Side-chain swaps in a minibinder for a LUD domain-containing protein

The target is a LUD domain-containing protein from Bacillota.

Target sequence: MGVTEDICTFRLEANAASIYITSVNGIAESGEIVNIDGNCNRVASIFYGHEKVYFVIGENKIEKDYDSALYRARNIAAPLNAQRLGVKTPCAIKADKCYDCKSPERICRGLSVLWEKPMTGEFEIILIHENLGY

Starting binder sequence: SNEVRQMFLDILEAIEQGDVKIEVDEPMNKEQQKEYVRKLLEFFEQGVKGIPFLYGKPEESVKKKRNQ

This is the structural model for those sequences.
């Protein structure tokens, strides 16, 4: 039993967890996944609590490397979401870039980066050759 | 492939049992979750190029041009 016991903790938590399906704000060709959340419930669920996580990703979110994926999350996805939600931040006016604001109305409150698949849990990426979301 | 189609059908069954959480833009009730997943399946069946990629899988995955 010693060889397989390293994975048993995940199965016990899977009885309390479910399948989680979400998008990303940026993904690098090298596999790094970047998300920026306001309520941070998505970044929390990506890191822990579910037996299997699916990332459904439109090709518009693929970037050549990690730095570009992070740039996309901060300067494309976040401003567009701020504009959609109607918050009064500088980025929401034109949805053109992040202005590094300290506005109390900012919705970009948490950043997550997955550099690699977590050591436990099952994660799948579904890439779709369409533009999906921001 | 039939594996991807079966994956979506398994997710639809799990939604019916209340065992799926979907967070993409806004909260979804069970019917909206089923519709979302059915739309993804329709993309796949209509020939929209979708490639499942098993994140972090060992090297026994199908040999494909990964660096494309």
């Amino acid at each position: 039993m010693g060889v397989t016991e390293d994975i048993c903790t995940f199965r016990l938590e899977a009885n309390a967890a479910s399948i989680y399906i979400t998008s990303v704000n940026g993904i690098a060709e090298s596999g790094e996944i970047v998300n920026i959340d306001g309520n941070c419930n998505r970044v929390a669920s990506i890191f822990y609590g579910h037996e299997k996580v699916y990332f459904v990703i439109g090709e518009n979110k693929i970037e050549k490397d990690y730095d570009s994926a992070l740039y996309r999350a901060r300067n494309i996805a976040a401003p567009l979401n701020a504009q959609r939600l109607g918050v009064k931040t500088p980025c929401a006016i034109k949805a053109d870039k992040c202005y590094d604001c300290k506005s109390p109305e900012r919705i970009c409150r948490g950043l997550s980066v997955l550099w690699e698949k977590p050591m436990t849990g099952e994660f799948e990426i579904i890439l779709i050759h369409e533009n999906l979301g921001y | 492939s039939n594996e991807v189609r079966q994956m979506f059908l398994d997710i639809l069954e799990a939604i019916e049992q209340g065992d799926v959480k979907i967070e993409v833009d806004e909260p979804m009730n069970k019917e909206q979750q089923k519709e979302y997943v059915r739309k993804l399946l329709e993309f796949f069946e209509q020939g929209v190029k979708g490639i499942p990629f098993l994140y972090g899988k060992p090297e026994e995955s199908v040999k494909k041009k990964r660096n494309q």

All structures and outcomes here are computed predictions, and no binding has been measured.

1. The first round makes the swap Tyr36Arg in helix 2 of the binder, and the predicted effect is strongly negative. Tyr36 only grazes target Ile21 and Val56, yet with arginine the binder cannot be placed reliably. A charge is probably unwelcome beside these nonpolar residues. The starting design remains the reference, the best so far, on which each swap is made and judged.

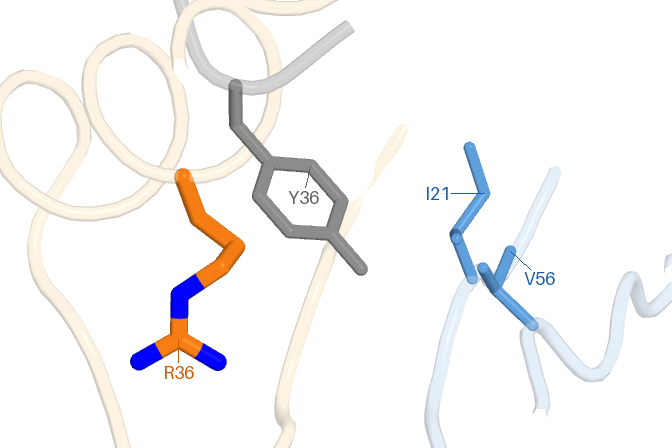
Tyr36Arg near target Ile21 and Val56, with the old side chain gray, the new one orange and target residues blue. These views use one predicted model apiece and draw its polar contacts as dashes; the discussion ignores those that don't recur across predictions.

2. Leu40Ala, a turn further along helix 2, is expected to reduce affinity greatly. Leucine rests against target Val56, whereas the alanine variant has no dependable docking position. A methyl group is presumably too short to fill this hydrophobic space.

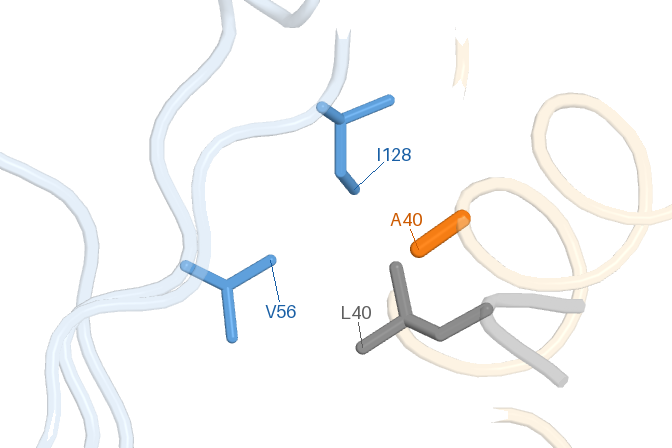
Leu40Ala beside target Val56 and Ile128.

3. In strand 1, Lys21Asn is predicted to be tolerated. Both residues form backbone hydrogen bonds with target Ile19 and Ile21 and lie against Tyr20, although binder Phe8 loses touch with target Ile126. Main-chain pairing seems to matter more here than charge. Like other neutral swaps, this one is not kept.

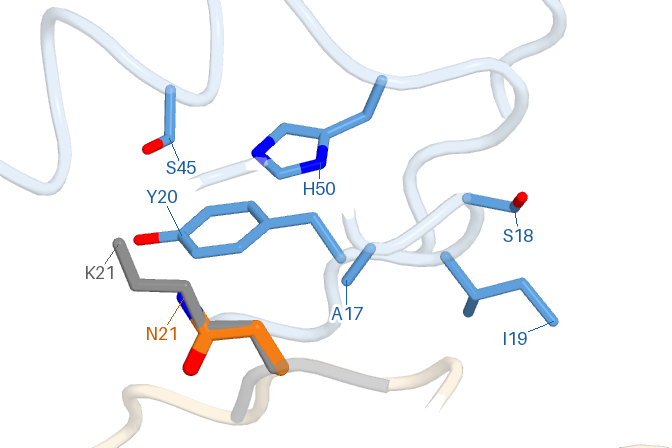
Lys21Asn with target Ser18, Ile19 and Tyr20.

4. The loop swap Val48Ile leaves predicted binding about the same. Valine touches target Glu130, while isoleucine makes no consistent contact, which suggests that this meeting of a nonpolar side chain with an acidic residue contributes little.

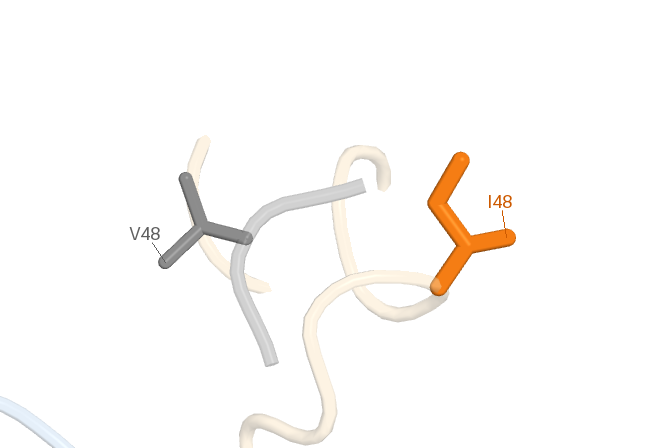
Val48Ile, with the old binder overlaid on the new pose and no target residue near enough to draw.

5. Tyr55Phe, in the loop after strand 2, has a neutral predicted effect. Tyrosine hydrogen-bonds to the backbone of target Gly31 and nestles against Gly31, Ile33, Glu116, Lys117 and Ile125. Phenylalanine, lacking the hydroxyl, meets target Leu127 instead as the binder shifts. Binder Phe53 leaves target Ile125, but binder Pro52 reaches target Ile126, perhaps compensating.

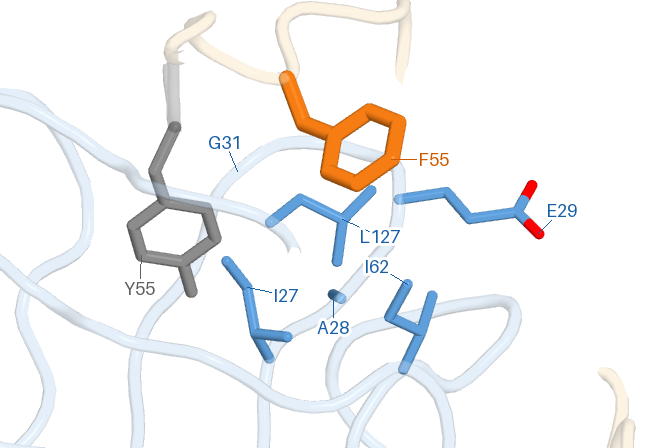
Tyr55Phe near target Gly31 and Leu127, with the old binder overlaid on the new pose.

6. At the same position, Tyr55Lys is predicted to be tolerated. Lysine keeps none of tyrosine's contacts, the binder shifts again, and its Lys49 loses backbone pairing with target His129. The contacts do not explain why these losses cost so little.

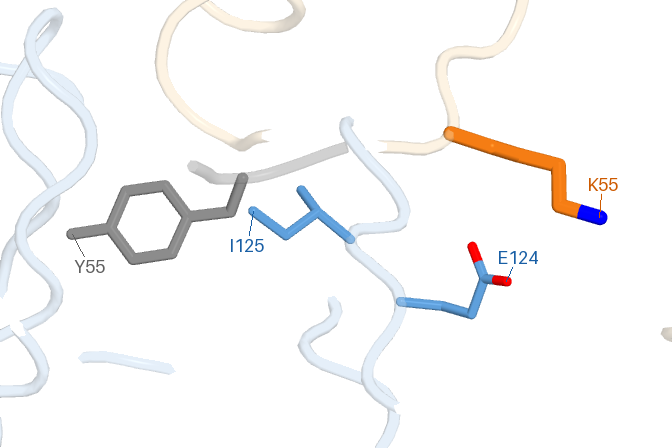
Tyr55Lys near target Glu124 and Ile125, with the old binder overlaid on the new pose.

7. Leu40Gln, in helix 2, gives a poorer predicted binder. Leucine's fit against target Val56 gives way to an uncertain placement of the whole binder. Glutamine has similar bulk but is polar, so this round and the alanine result together suggest that the site needs both size and hydrophobicity.

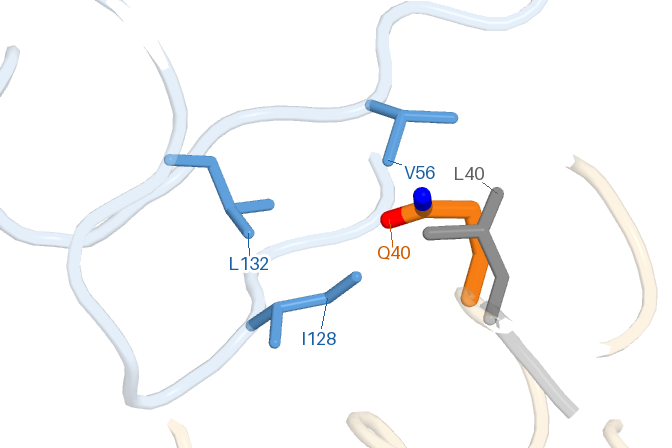
Leu40Gln beside target Val56, Ile128 and Leu132.

8. Phe43Met, also in helix 2, is predicted to improve binding. Phenylalanine has no lasting contact with the target, whereas methionine lies against target Glu130. Its flexible, unbranched chain may reach a surface that the rigid ring cannot. This variant becomes the reference.

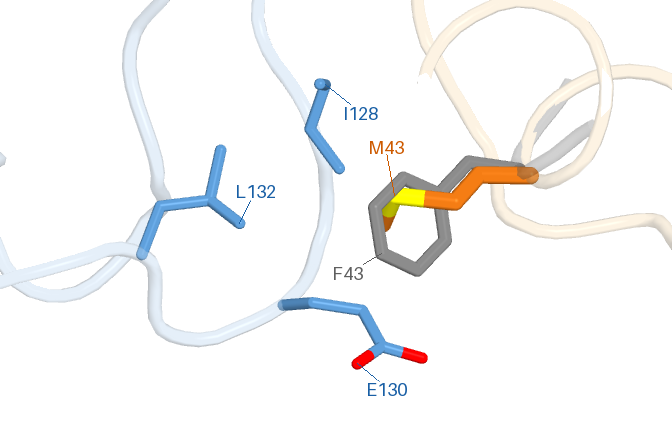
Phe43Met beside target Ile128, Glu130 and Leu132.

9. Asp19Met, in the loop before strand 1, is expected to enhance affinity greatly. Methionine gives up aspartate's side-chain hydrogen bonds to target Ser18, but still touches it and keeps the backbone pairing with Ser18 and Ile19. Elsewhere, binder Val62 gains contact with target Ile27, and binder Lys63 meets target Glu29 and bonds to its backbone, while binder Tyr55 loses a hydrogen bond to target Leu114. The benefit may come from removing a charge at the strand edge, from better seating of helix 3, or both. Met19 joins Met43 in the reference.

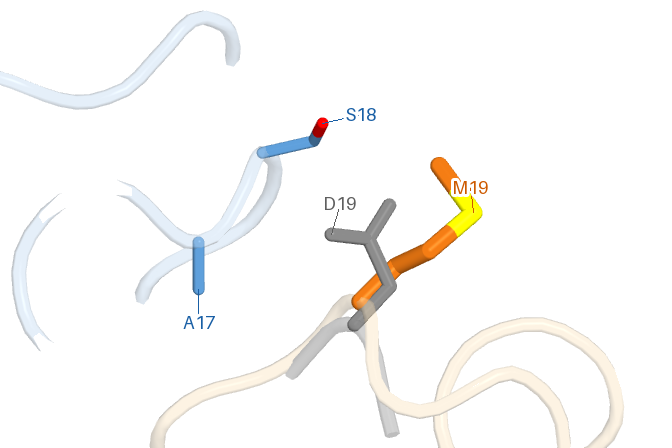
Asp19Met beside target Ala17 and Ser18.

10. For Glu23Asp, in strand 1, the predicted effect is strongly negative. Aspartate retains the hydrogen bonds to target Tyr20, Ile21, Thr22 and Asn41, and the only loss is binder Met19's packing against target Ser18. The contacts do not account for so large an effect, though a chain shorter by one methylene may make the same bonds with poorer geometry.

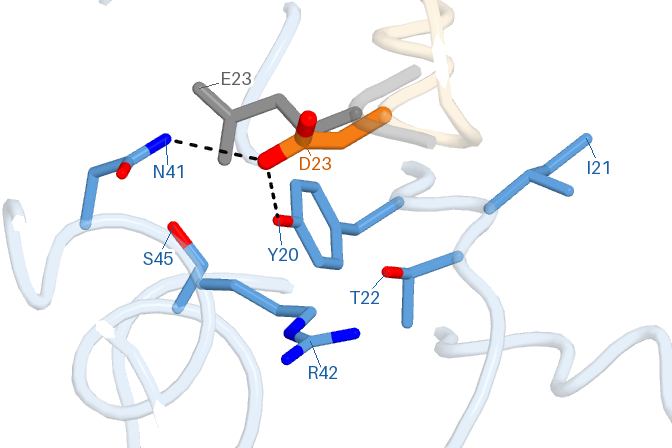
Glu23Asp among target Tyr20, Ile21, Thr22 and Asn41.

11. Phe53Tyr, in strand 2, is predicted to impair binding. Either residue pairs with the backbone of target Ile125 and leans on that residue, but binder Lys63 loses its backbone bond to target Glu29. The added hydroxyl may sit poorly in the nonpolar surroundings of target Ile27, Ile125 and Leu127.

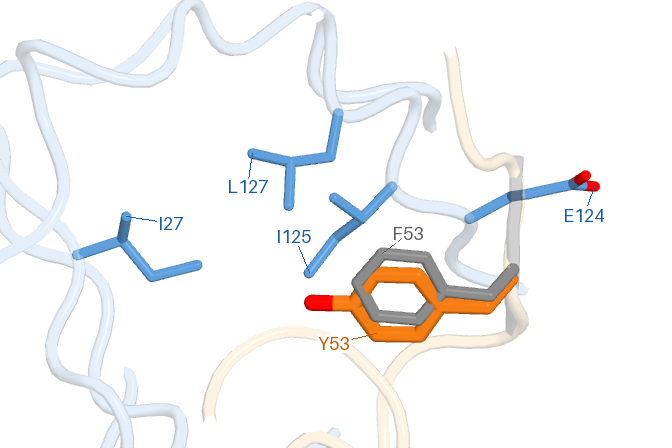
Phe53Tyr beside target Ile27, Ile125 and Leu127.

12. Asp25Gln, in the loop after strand 1, makes little difference to predicted affinity. Glutamine stays against target Arg84 and adds a hydrogen bond to target Tyr134, while binder Val24 parts from target Thr22. Gain and loss may cancel, and Asp25 stays.

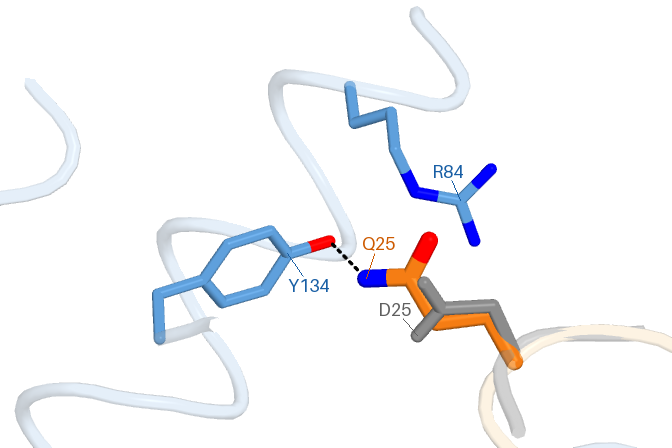
Asp25Gln with target Arg84 and Tyr134.

13. In strand 2, Gly50Ile is predicted to be advantageous. Glycine scarcely reaches target Leu127 and Ile128, whereas isoleucine settles against Ile128. Its beta-branched side chain suits a strand and probably covers exposed hydrophobic surface. Binder Lys65 also gains a backbone hydrogen bond to target His129, although binder Phe8 and Val24 lose contact with target Ile126 and Thr22, respectively. Ile50 is carried into the reference.

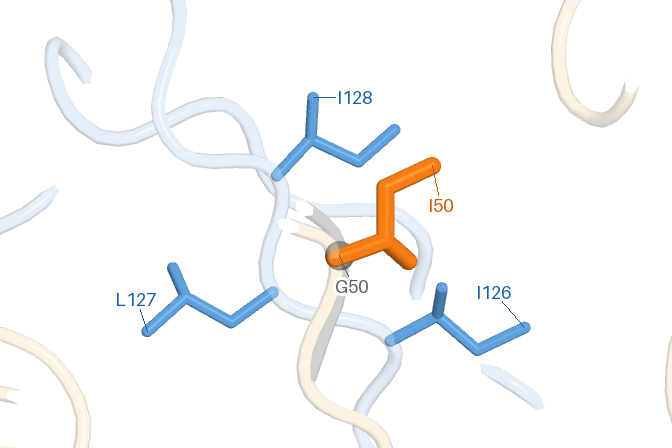
Gly50Ile alongside target Ile126, Leu127 and Ile128.

14. Arg66Val, in helix 3, yields a comparable predicted binder. Valine still touches target Ile62 but forfeits arginine's salt bridge with target Glu29. Binder Met43 gains contact with target Leu132, while binder Val62 leaves target Ile62 and binder Lys65 loses its bond to target His129. The salt bridge appears dispensable, as ion pairs exposed to water often are.

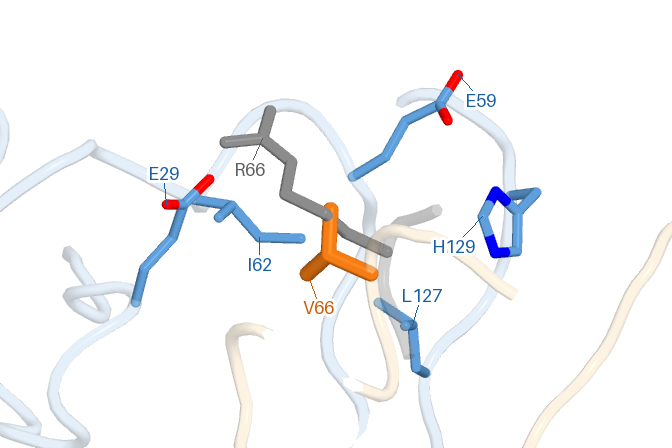
Arg66Val near target Glu29, Ile62 and His129.

15. Val62Ile, in the same helix, leaves expected affinity essentially unchanged. The larger side chain keeps valine's contacts with target Ile27, Glu29 and Ile62 and extends to Ile125. Binder Lys63 loses its backbone bond to target Glu29, however, possibly offsetting the extra packing.

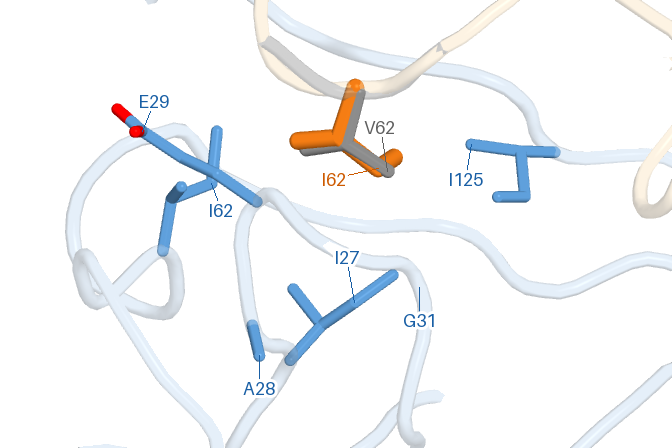
Val62Ile among target Ile27, Glu29, Ile62 and Ile125.

16. The loop swap Tyr55Trp is predicted to be damaging. Tryptophan keeps most of tyrosine's contacts, which in this reference include backbone pairing with target Phe123, and adds target Phe55 and Leu114. It loses both the hydrogen bond and the packing at target Gly31. Since phenylalanine and lysine lack that bond without penalty on the starting design, the bulk of the indole is the likelier cause.

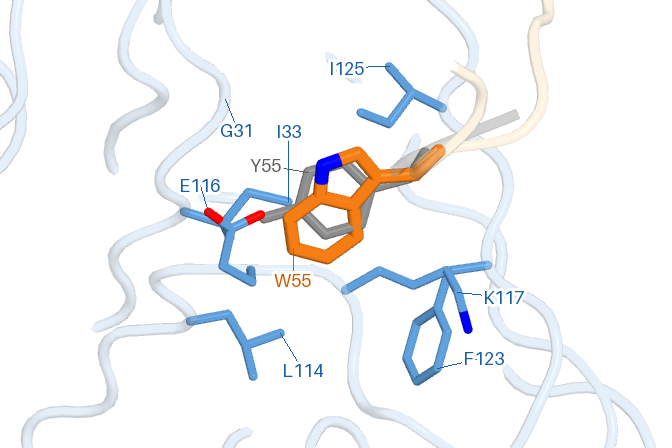
Tyr55Trp among target Gly31, Ile33, Leu114 and Phe123.

17. Ile22Ala, in strand 1, has no clear predicted effect. Alanine, like isoleucine, touches target Ile21. Binder Phe8 and Tyr36 gain contact with target Ile126 and Val56, respectively, while binder Ile11 loses target Ile21 and binder Glu23 loses its hold on target Tyr20. The interface seems to absorb the smaller residue by redistributing contacts.

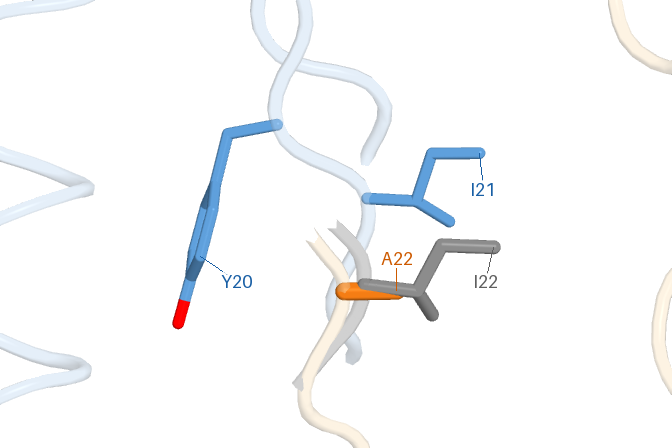
Ile22Ala beside target Tyr20 and Ile21.

18. The loop swap Tyr55Leu is predicted to be tolerated. Leucine loses target Gly31, Ile33 and Glu116, but stays against Lys117, Phe123 and Ile125 and keeps the backbone bond to Phe123. Binder Phe8 and Val24 regain target Ile126 and Thr22, respectively. Neither a ring nor a hydroxyl seems essential at this position.

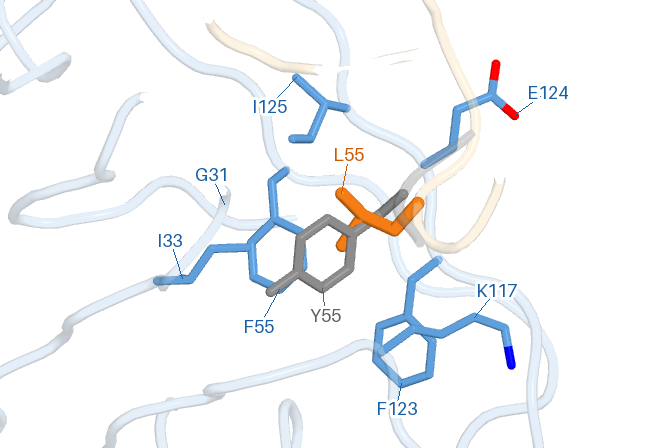
Tyr55Leu among target Lys117, Phe123 and Ile125.

The best design overall is the reference from round 13, which carries Asp19Met, Phe43Met and Gly50Ile. It is a far better predicted binder than the starting design, and its interface is modelled with confidence.

Final binder sequence: SNEVRQMFLDILEAIEQGMVKIEVDEPMNKEQQKEYVRKLLEMFEQGVKIIPFLYGKPEESVKKKRNQ

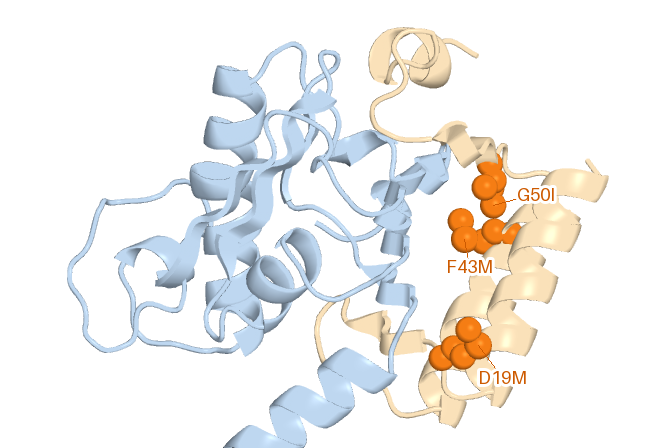
The final complex, with the target pale blue, the binder pale orange and the side chains changed by Asp19Met, Phe43Met and Gly50Ile as orange spheres.

The predictions favor a binder that pairs its backbone with two stretches of this target. Binder residues 19, 21 and 23 run along target Ser18 to Thr22, and binder residues 49, 51, 53 and 55 along target Phe123 to His129. Around this framework they favor nonpolar side chains: methionine at 19 beside target Ser18, leucine at 40 against target Val56, flexible methionine at 43 against target Glu130, isoleucine at 50 against target Ile128, and phenylalanine at 53 against target Ile125. At binder position 23, facing target Tyr20 and Asn41, they favor the full length of glutamate.

The binder changes predicted to do harm are arginine at 36, a small or polar residue at 40, a shorter acid at 23, a hydroxyl on the ring at 53 and tryptophan at 55. Position 55 otherwise accepts varied side chains, and positions 21, 22, 25, 48, 62 and 66 each tolerate the one alternative tried. An added contact does not by itself raise predicted affinity, so each swap is best judged together with what it displaces elsewhere.